# Side-chain swaps in a minibinder against an AraC/XylS-type protein

The target is an HTH araC/xylS-type domain-containing protein from an unclassified Vulcanococcus.

Target sequence: MDGNTITALQAKADLAAIRHTIHQRRFEWLTPESLCAGLRIPRSRAEAILAELAGTCLQEEIWSIKASVLYTTIADDPGADLELLLRQVGFDSVFQACSIFRHCYGMTPMRFRVQCQRVWRQSLAA

Starting binder: SELIEAFDSLSRNKKSRERIRIMRRIAGLEDEDEDEDSSNEFLNDTEKFIDKVDPKIIINYLLSKQ

A model of the two together, with the target as the first chain:
Amino acid sequence: MDGNTITALQAKADLAAIRHTIHQRRFEWLTPESLCAGLRIPRSRAEAILAELAGTCLQEEIWSIKASVLYTTIADDPGADLELLLRQVGFDSVFQACSIFRHCYGMTPMRFRVQCQRVWRQSLAA
Amino acid sequence: SELIEAFDSLSRNKKSRERIRIMRRIAGLEDEDEDEDSSNEFLNDTEKFIDKVDPKIIINYLLSKQ
Repeated sequence: MDGNTITALQAKADLAAIRHTIHQRRFEWLTPESLCAGLRIPRSRAEAILAELAGTCLQEEIWSIKASVLYTTIADDPGADLELLLRQVGFDSVFQACSIFRHCYGMTPMRFRVQCQRVWRQSLAA
Repeated sequence: SELIEAFDSLSRNKKSRERIRIMRRIAGLEDEDEDEDSSNEFLNDTEKFIDKVDPKIIINYLLSKQ
């Protein structure tokens, strides 16, 4: 196994650790700095890994994982208080949360909830 | 520039806007015209604004403020 293969394996392992840690800490207020401090990985290395292997940056990766938590939580409980949920997931503002969610899923959280509630009502009527 | 000022305003003072909404809810001034979404008037207005703006523009703005 040559040096390029070992380096590529290390980068993939670091990417997996980054993603796993974001998911484990998904209900915390996270920044790229606090994430990297916890992982003991320099931010510049983590940013380089995400750029090369995933075509993204740390902040976008954190946002994407938090948006996926929001997505699944709304789908599982369409009656949830959206503002409370947005705070629990750790978005900085309603504007940030709605913008990120639409970027990830093509619609805003309230529109997604309306669709989930429609499906929920139909299943109860059956 | 006007767009950036709007983004800054929407990103700022989330505690103040949340506090105002809570006070309206406590005081009974919140409109009761329909379903559970009536309590999210600020959220609804924010989403309408967002829908008018290119997603890439907003994401680049948000990244620049980090």

All structures and binding outcomes described here are computed predictions, and none comes from an experiment.

## Binder helices 2 and 3

The first variant is Glu18→Asp in binder helix 2, where the glutamate forms a salt bridge with target Arg87. Predicted affinity is lower. Asp18 finds no lasting partner, probably because the same charge on a shorter side chain cannot reach the arginine. The starting sequence remains the working design, which changes only when a variant improves on it.

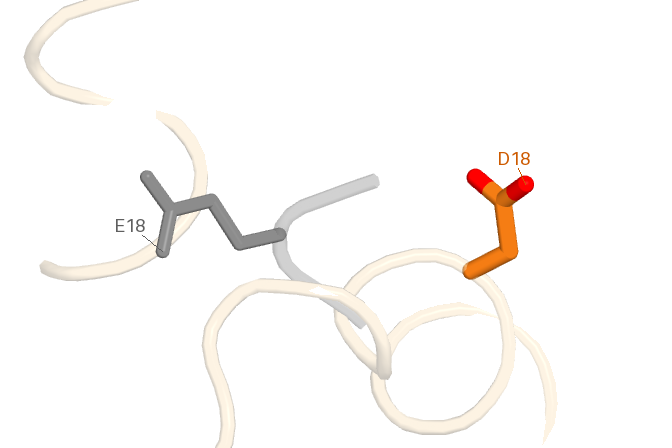
Glu18→Asp, with the old binder laid onto the new pose; old side chains are gray, new ones orange and target residues blue, though none is near enough to draw here. The close-ups each come from a single predicted structure, whose polar contacts are dashed; the text goes by what most predictions agree on, which may be fewer bonds.

In helix 3, Phe42→Met replaces a ring that rests against target Val94. The swap is predicted to be harmless but brings no gain, so it is set aside. Met42 only grazes target Glu83, which suggests that the ring's contact with Val94 contributes little in this design.

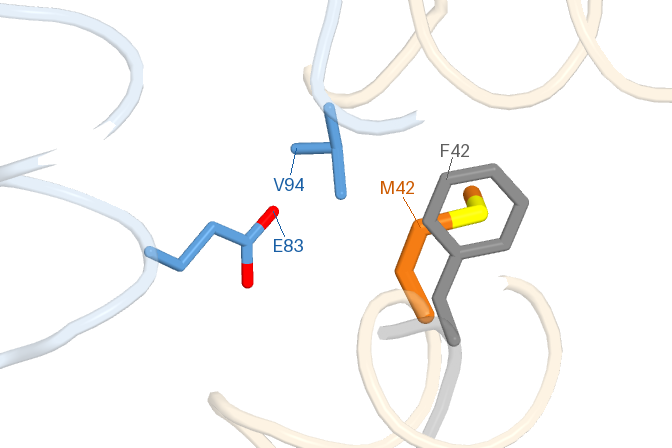
Phe42→Met, with target Glu83 and Val94.

Asn44→Met puts a nonpolar chain in place of an amide lying against target Met110. Predicted binding is weaker. Met44 still touches Met110, while helix 1 shifts its contacts: binder Ile4 and Asp8 meet target Phe95, and Leu10 leaves it. The local contacts do not explain the loss.

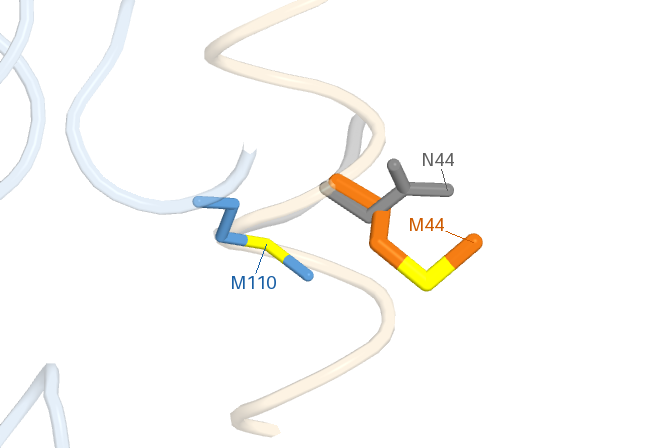
Asn44→Met beside target Met110.

## Around target Phe95

Phe7→Arg/Glu36→Asp alters a helix 1 ring that contacts target Phe95 and a loop residue with no regular partner. The pair is expected to reduce affinity sharply, and the binder can no longer be placed on the target with confidence. Putting a charge in a hydrophobic cluster is the likelier cause, although neither swap is tested alone.

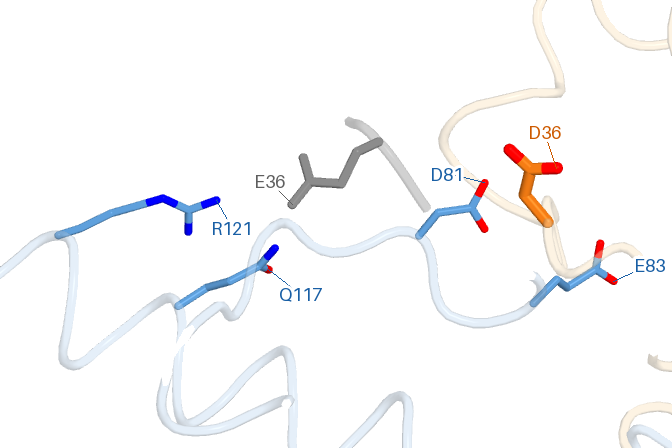
Glu36→Asp, with the variant laid onto the earlier design's pose, near target Asp81, Glu83, Gln117 and Arg121.

Binder Phe49 meets target Phe95 from helix 3, and Phe49→Ser trades its ring for a small hydroxyl group. Predicted affinity is far lower, and no reliable bound arrangement emerges. Serine presumably leaves a polar gap where the target's ring had a broad nonpolar surface to lean on.

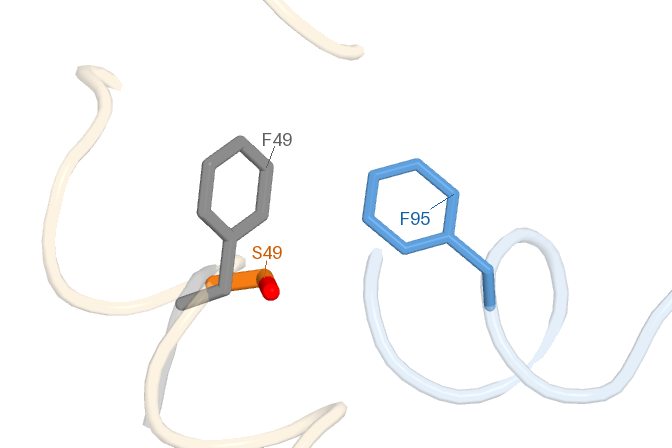
Phe49→Ser, with target Phe95.

Ile50→Gln changes a residue that sits against target Phe95, Cys98, Ser99 and Arg102, with a backbone hydrogen bond to the last. This is predicted to impair binding. Gln50 keeps that bond, still touches Phe95 and Cys98, and hydrogen-bonds to Ser99, but binder Glu47 loses its bond to the target Met110 backbone. The new polar contact apparently cannot repay that loss and the poorer nonpolar fit.

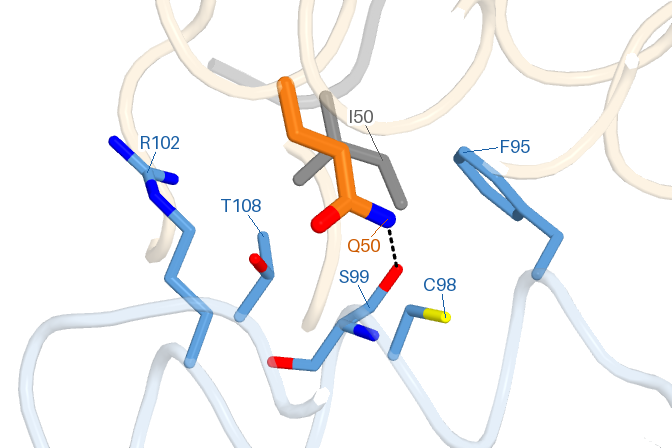
Ile50→Gln among target Phe95, Cys98, Ser99, Arg102 and Thr108.

Phe7→Ile/Ile58→Trp shrinks one binder neighbor of target Phe95 and enlarges another, in helix 4. Predicted binding is much weaker, and the modelled complex is too uncertain for its contacts to be read. Both new residues are hydrophobic, so shape probably matters here too, though the effects of the two swaps cannot be separated.

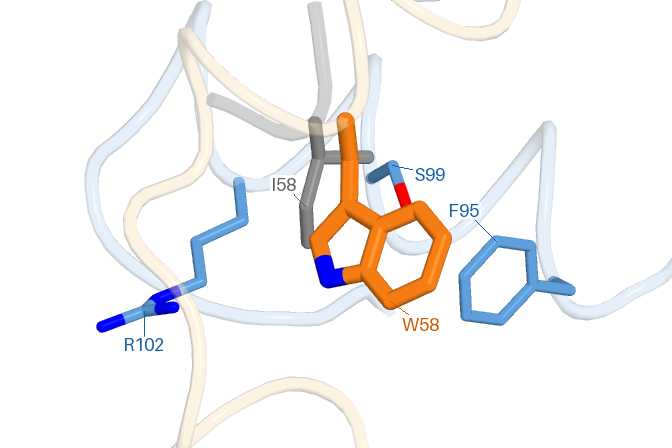
Ile58→Trp, with target Phe95, Ser99 and Arg102.

In Leu10→Phe/Arg21→Tyr, the original leucine touches target Phe95 and the arginine forms a salt bridge with target Glu83. Predicted affinity is essentially unchanged, and neither swap is kept. Phe10 maintains the Phe95 contact, while Tyr21 has no stable partner. The salt bridge may be dispensable, or the larger ring may offset its loss.

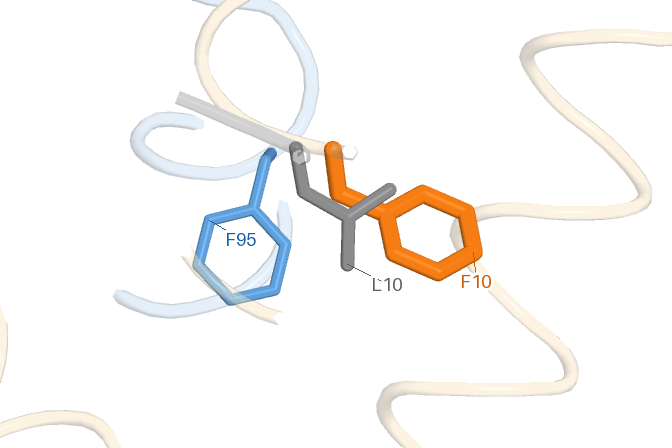
Leu10→Phe next to target Phe95.

## Binder helices 4 and 1

Lys15→Arg/Ile59→Phe combines a loop position that has no persistent target contact with a helix 4 position touching target Ile100 and His103. The variant is expected to enhance affinity and becomes the working design. Phe59 retains those neighbors and also reaches target Glu60 and Trp63. Arg15 remains unengaged, and binder Phe42 leaves target Val94. Wider coverage by the new ring is a plausible explanation, but no variant isolates it.

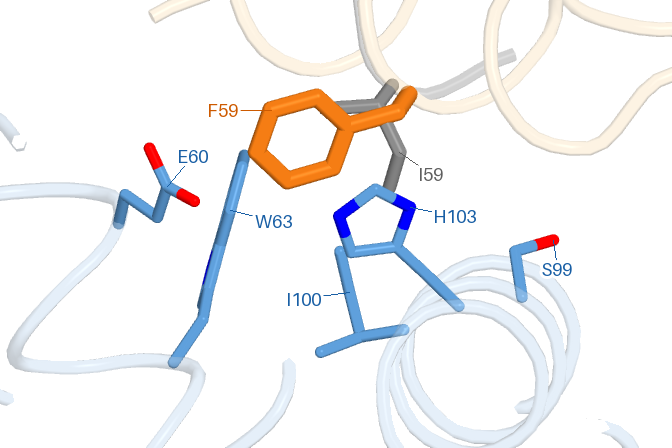
Ile59→Phe, with target Glu60, Trp63, Ser99, Ile100 and His103.

Ser11→Thr adds a methyl group to a helix 1 residue that only brushes target Ser93 and Phe95. In this design the swap is predicted to be harmful, so serine stays. Thr11 lies against target Val94 and hydrogen-bonds to the backbones of Val94 and Phe95, while binder Leu10 comes away from Phe95. That rearrangement may cost more than the new bonds return.

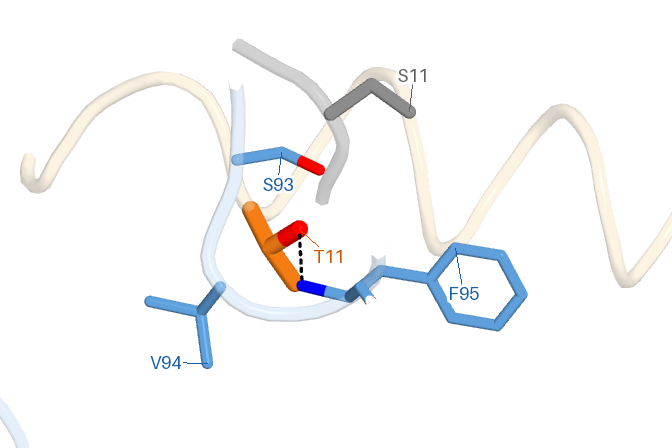
Ser11→Thr, with the old binder laid onto the new pose, beside target Ser93, Val94 and Phe95.

Ile58→Val takes a single carbon from a side chain in contact with target Phe95. Predicted affinity is much lower. Val58 still touches the ring, so the contacts do not account for so large an effect. A small cavity in a closely fitted cluster is one possibility.

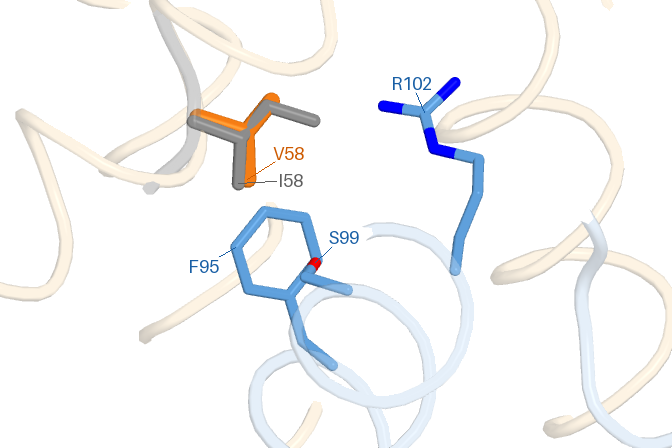
Ile58→Val, with target Phe95, Ser99 and Arg102.

## Along binder helix 3

Asp45→Leu removes a negative charge from a position with no sustained target contact. Predicted binding is stronger, and Leu45 joins the working design. The leucine does not engage the target either, but contacts change elsewhere. Binder Ile4 and Asp8 take over from Leu10 at target Phe95, and Arg15 forms a salt bridge with target Glu83. Binder Asn44 and Glu47 release target Met110 and Cys98, respectively. The benefit is probably indirect, perhaps because leucine favors a helix more than aspartate does.

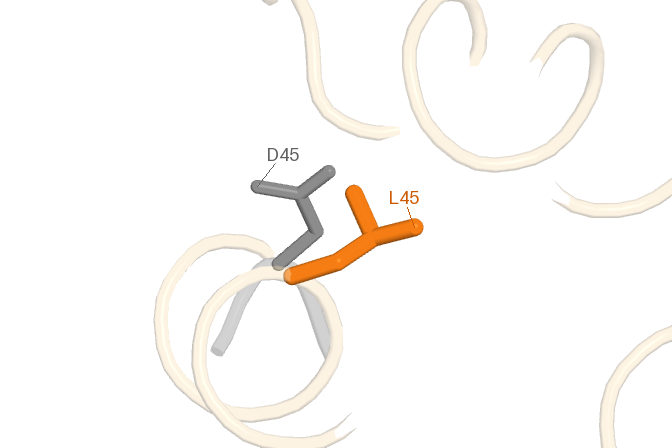
Asp45→Leu, with no target residue close enough to draw.

Phe49→Thr puts a small, branched side chain in place of the ring that adjoins target Phe95. This is predicted to impair binding severely. Thr49 hardly reaches Phe95, and the backbones of binder Ile50 and Val53 lose their hydrogen bonds to target Arg102. New bonds form from helix 1, yet the outcome echoes that of serine, suggesting that position 49 needs nonpolar bulk.

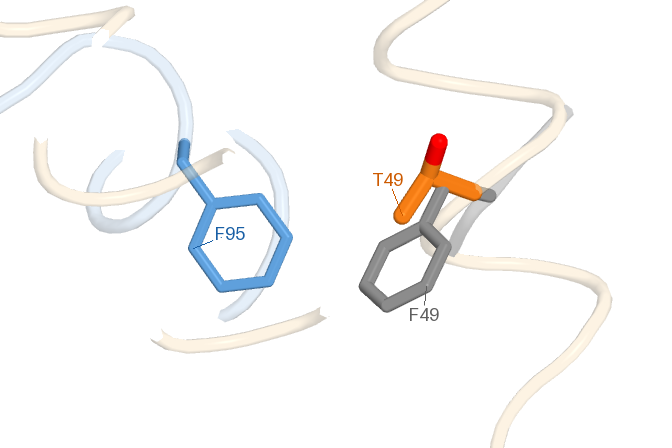
Phe49→Thr, with target Phe95.

Glu47→Asp shortens a side chain that hydrogen-bonds to target Thr108, lies along Thr108 and Met110, and forms a salt bridge with Arg111. The swap is expected to reduce affinity. Asp47 holds on to Thr108 alone, so glutamate's extra methylene seems necessary to span this patch.

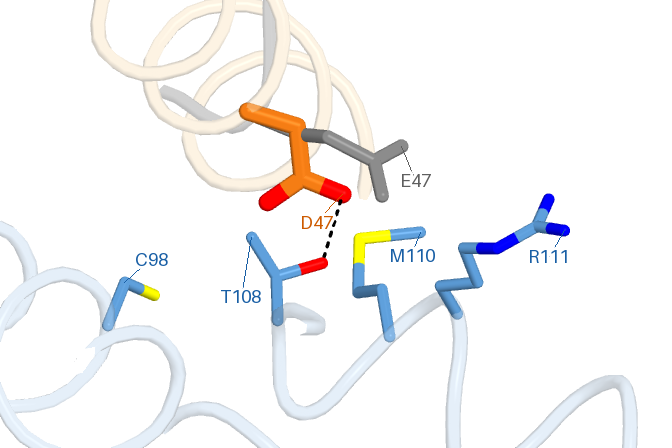
Glu47→Asp, with target Cys98, Thr108, Met110 and Arg111.

## The target stretch from Asp92 to Cys98

Arg12→Ile replaces a helix 1 residue that pairs with the charge of target Asp92 and touches Ser93. Predicted binding stays about level, and the arginine is retained. Ile12 still meets Ser93, and its backbone hydrogen-bonds to target Arg87. Binder Asp8 and Ser11 also gain hydrogen bonds, which may compensate for the missing salt bridge.

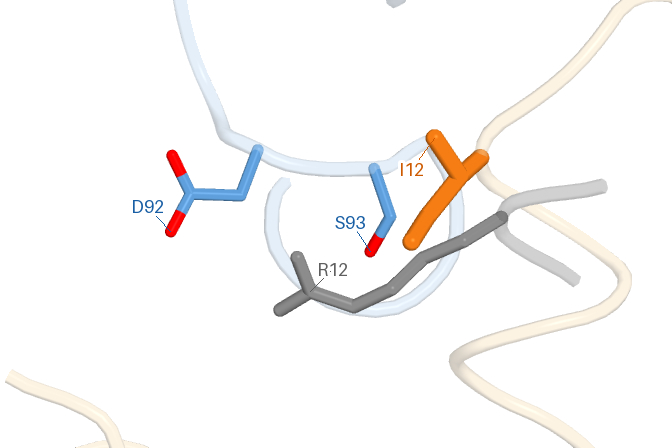
Arg12→Ile near target Asp92 and Ser93.

Thr46→Leu enlarges a helix 3 residue nestled against target Phe95 and Cys98. Predicted affinity is lower. Leu46 contacts target Val94 and Phe95 but not Cys98, and binder Ile50 loses touch with target Ser99. Although more hydrophobic, leucine may be too bulky to sit where threonine does.

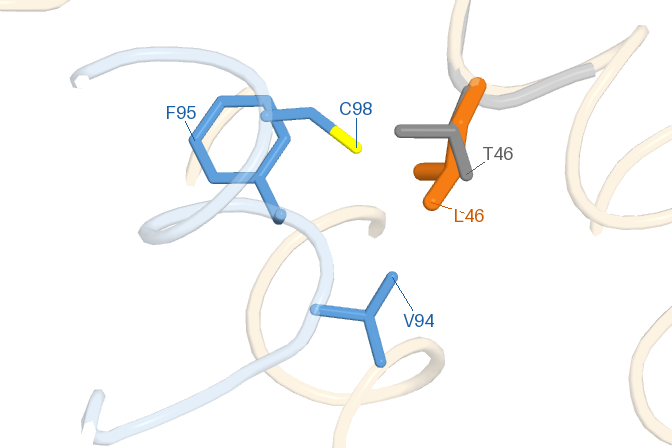
Thr46→Leu, with target Val94, Phe95 and Cys98.

Ser11→Thr is now made in the design carrying Leu45, where the serine just skims target Phe95. It is predicted to improve binding and is carried forward. Thr11 again hydrogen-bonds to the target backbone at Val94 and Phe95, and this time nestles against both residues. Binder Asp8 gains a hydrogen bond to target Ser93, as does the Asn13 backbone to target Arg87. Binder Leu10 has already left Phe95, so threonine may now bring its bonds without the earlier cost. The effect of a swap can reverse when its background changes.

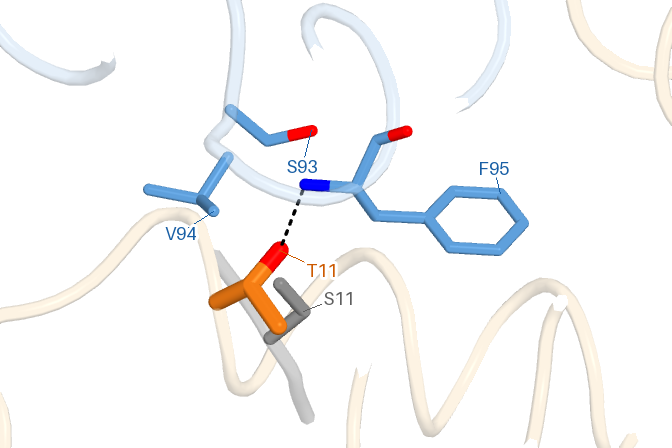
Ser11→Thr, with target Ser93, Val94 and Phe95.

## The flanks at target Trp63 and Met110

Leu62→Phe introduces a ring where helix 4 meets target Trp63, Phe95, Gln96 and Ile100. Little change in affinity is predicted, and leucine stays. Phe62 exchanges Ile100 for target Ser99, while binder Tyr61 loses contact with Phe95. The larger side chain appears to redistribute the packing without improving it.

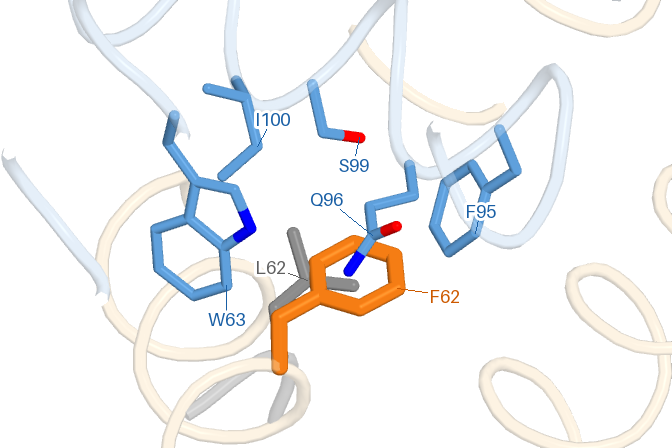
Leu62→Phe among target Trp63, Phe95, Gln96, Ser99 and Ile100.

Phe42→Leu/Glu47→Asp changes a ring now resting on target Glu83 and Val94, along with the glutamate that spans target Thr108, Met110 and Arg111. Together the swaps are predicted to be harmful. Leu42 keeps the ring's partners, whereas Asp47 again gives up Met110 and Arg111. Since Glu47→Asp alone lowers predicted affinity in an earlier design, it is the likelier cause.

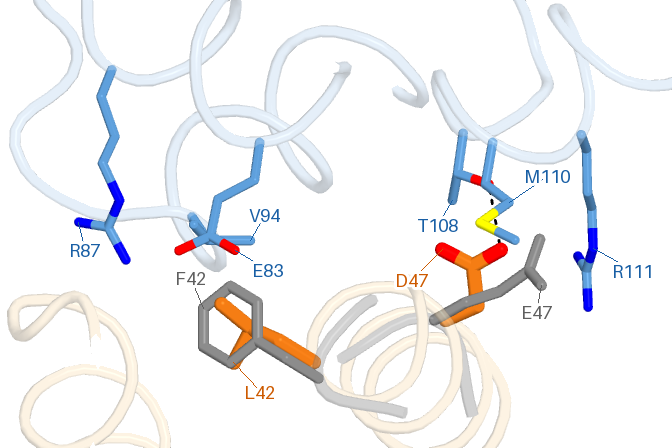
Phe42→Leu/Glu47→Asp, with target Glu83, Arg87, Val94, Thr108, Met110 and Arg111.

## The interface as a whole

The best design carries Ser11→Thr/Lys15→Arg/Asp45→Leu/Ile59→Phe. Its predicted binding is far stronger than that of the starting binder, and its interface is modelled with confidence.

Final binder: SELIEAFDSLTRNKRSRERIRIMRRIAGLEDEDEDEDSSNEFLNLTEKFIDKVDPKIIFNYLLSKQ

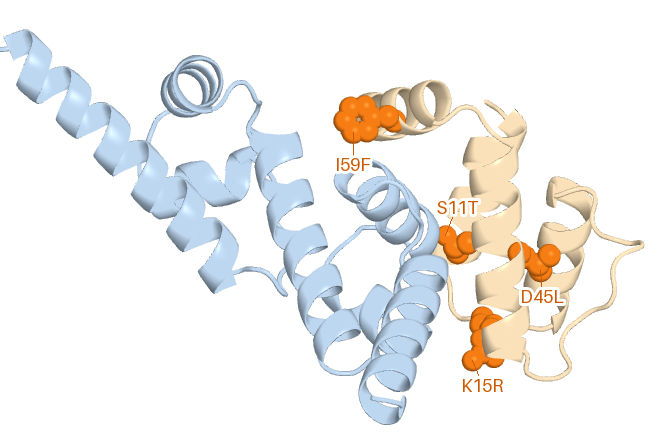
The final complex, with the target pale blue, the binder pale orange and the side chains that differ from the start as orange spheres.

Above all, the predictions favor a closely fitted hydrophobic pocket around target Phe95, with phenylalanine at binder position 49, isoleucine at 50 and 58, and probably phenylalanine at 7, which is changed only in paired swaps. Compact threonine suits position 46. It also suits position 11, where it bonds to the target backbone, but only once Leu45 is present.

On the flanks, the predictions favor an acid as long as glutamate at 47, reaching target Thr108, Met110 and Arg111. They also favor an aromatic ring at 59 that extends to target Trp63, at least in combination with Arg15. Away from the contact surface, leucine is preferred to aspartate at 45. Binder positions 10, 12, 21, 42 and 62 each tolerate an alternative.

The changes to avoid are small or polar replacements for the pocket's hydrophobic residues, even a one-carbon trim at 58, along with leucine at 46, methionine at 44 and shorter acids at 18 or 47.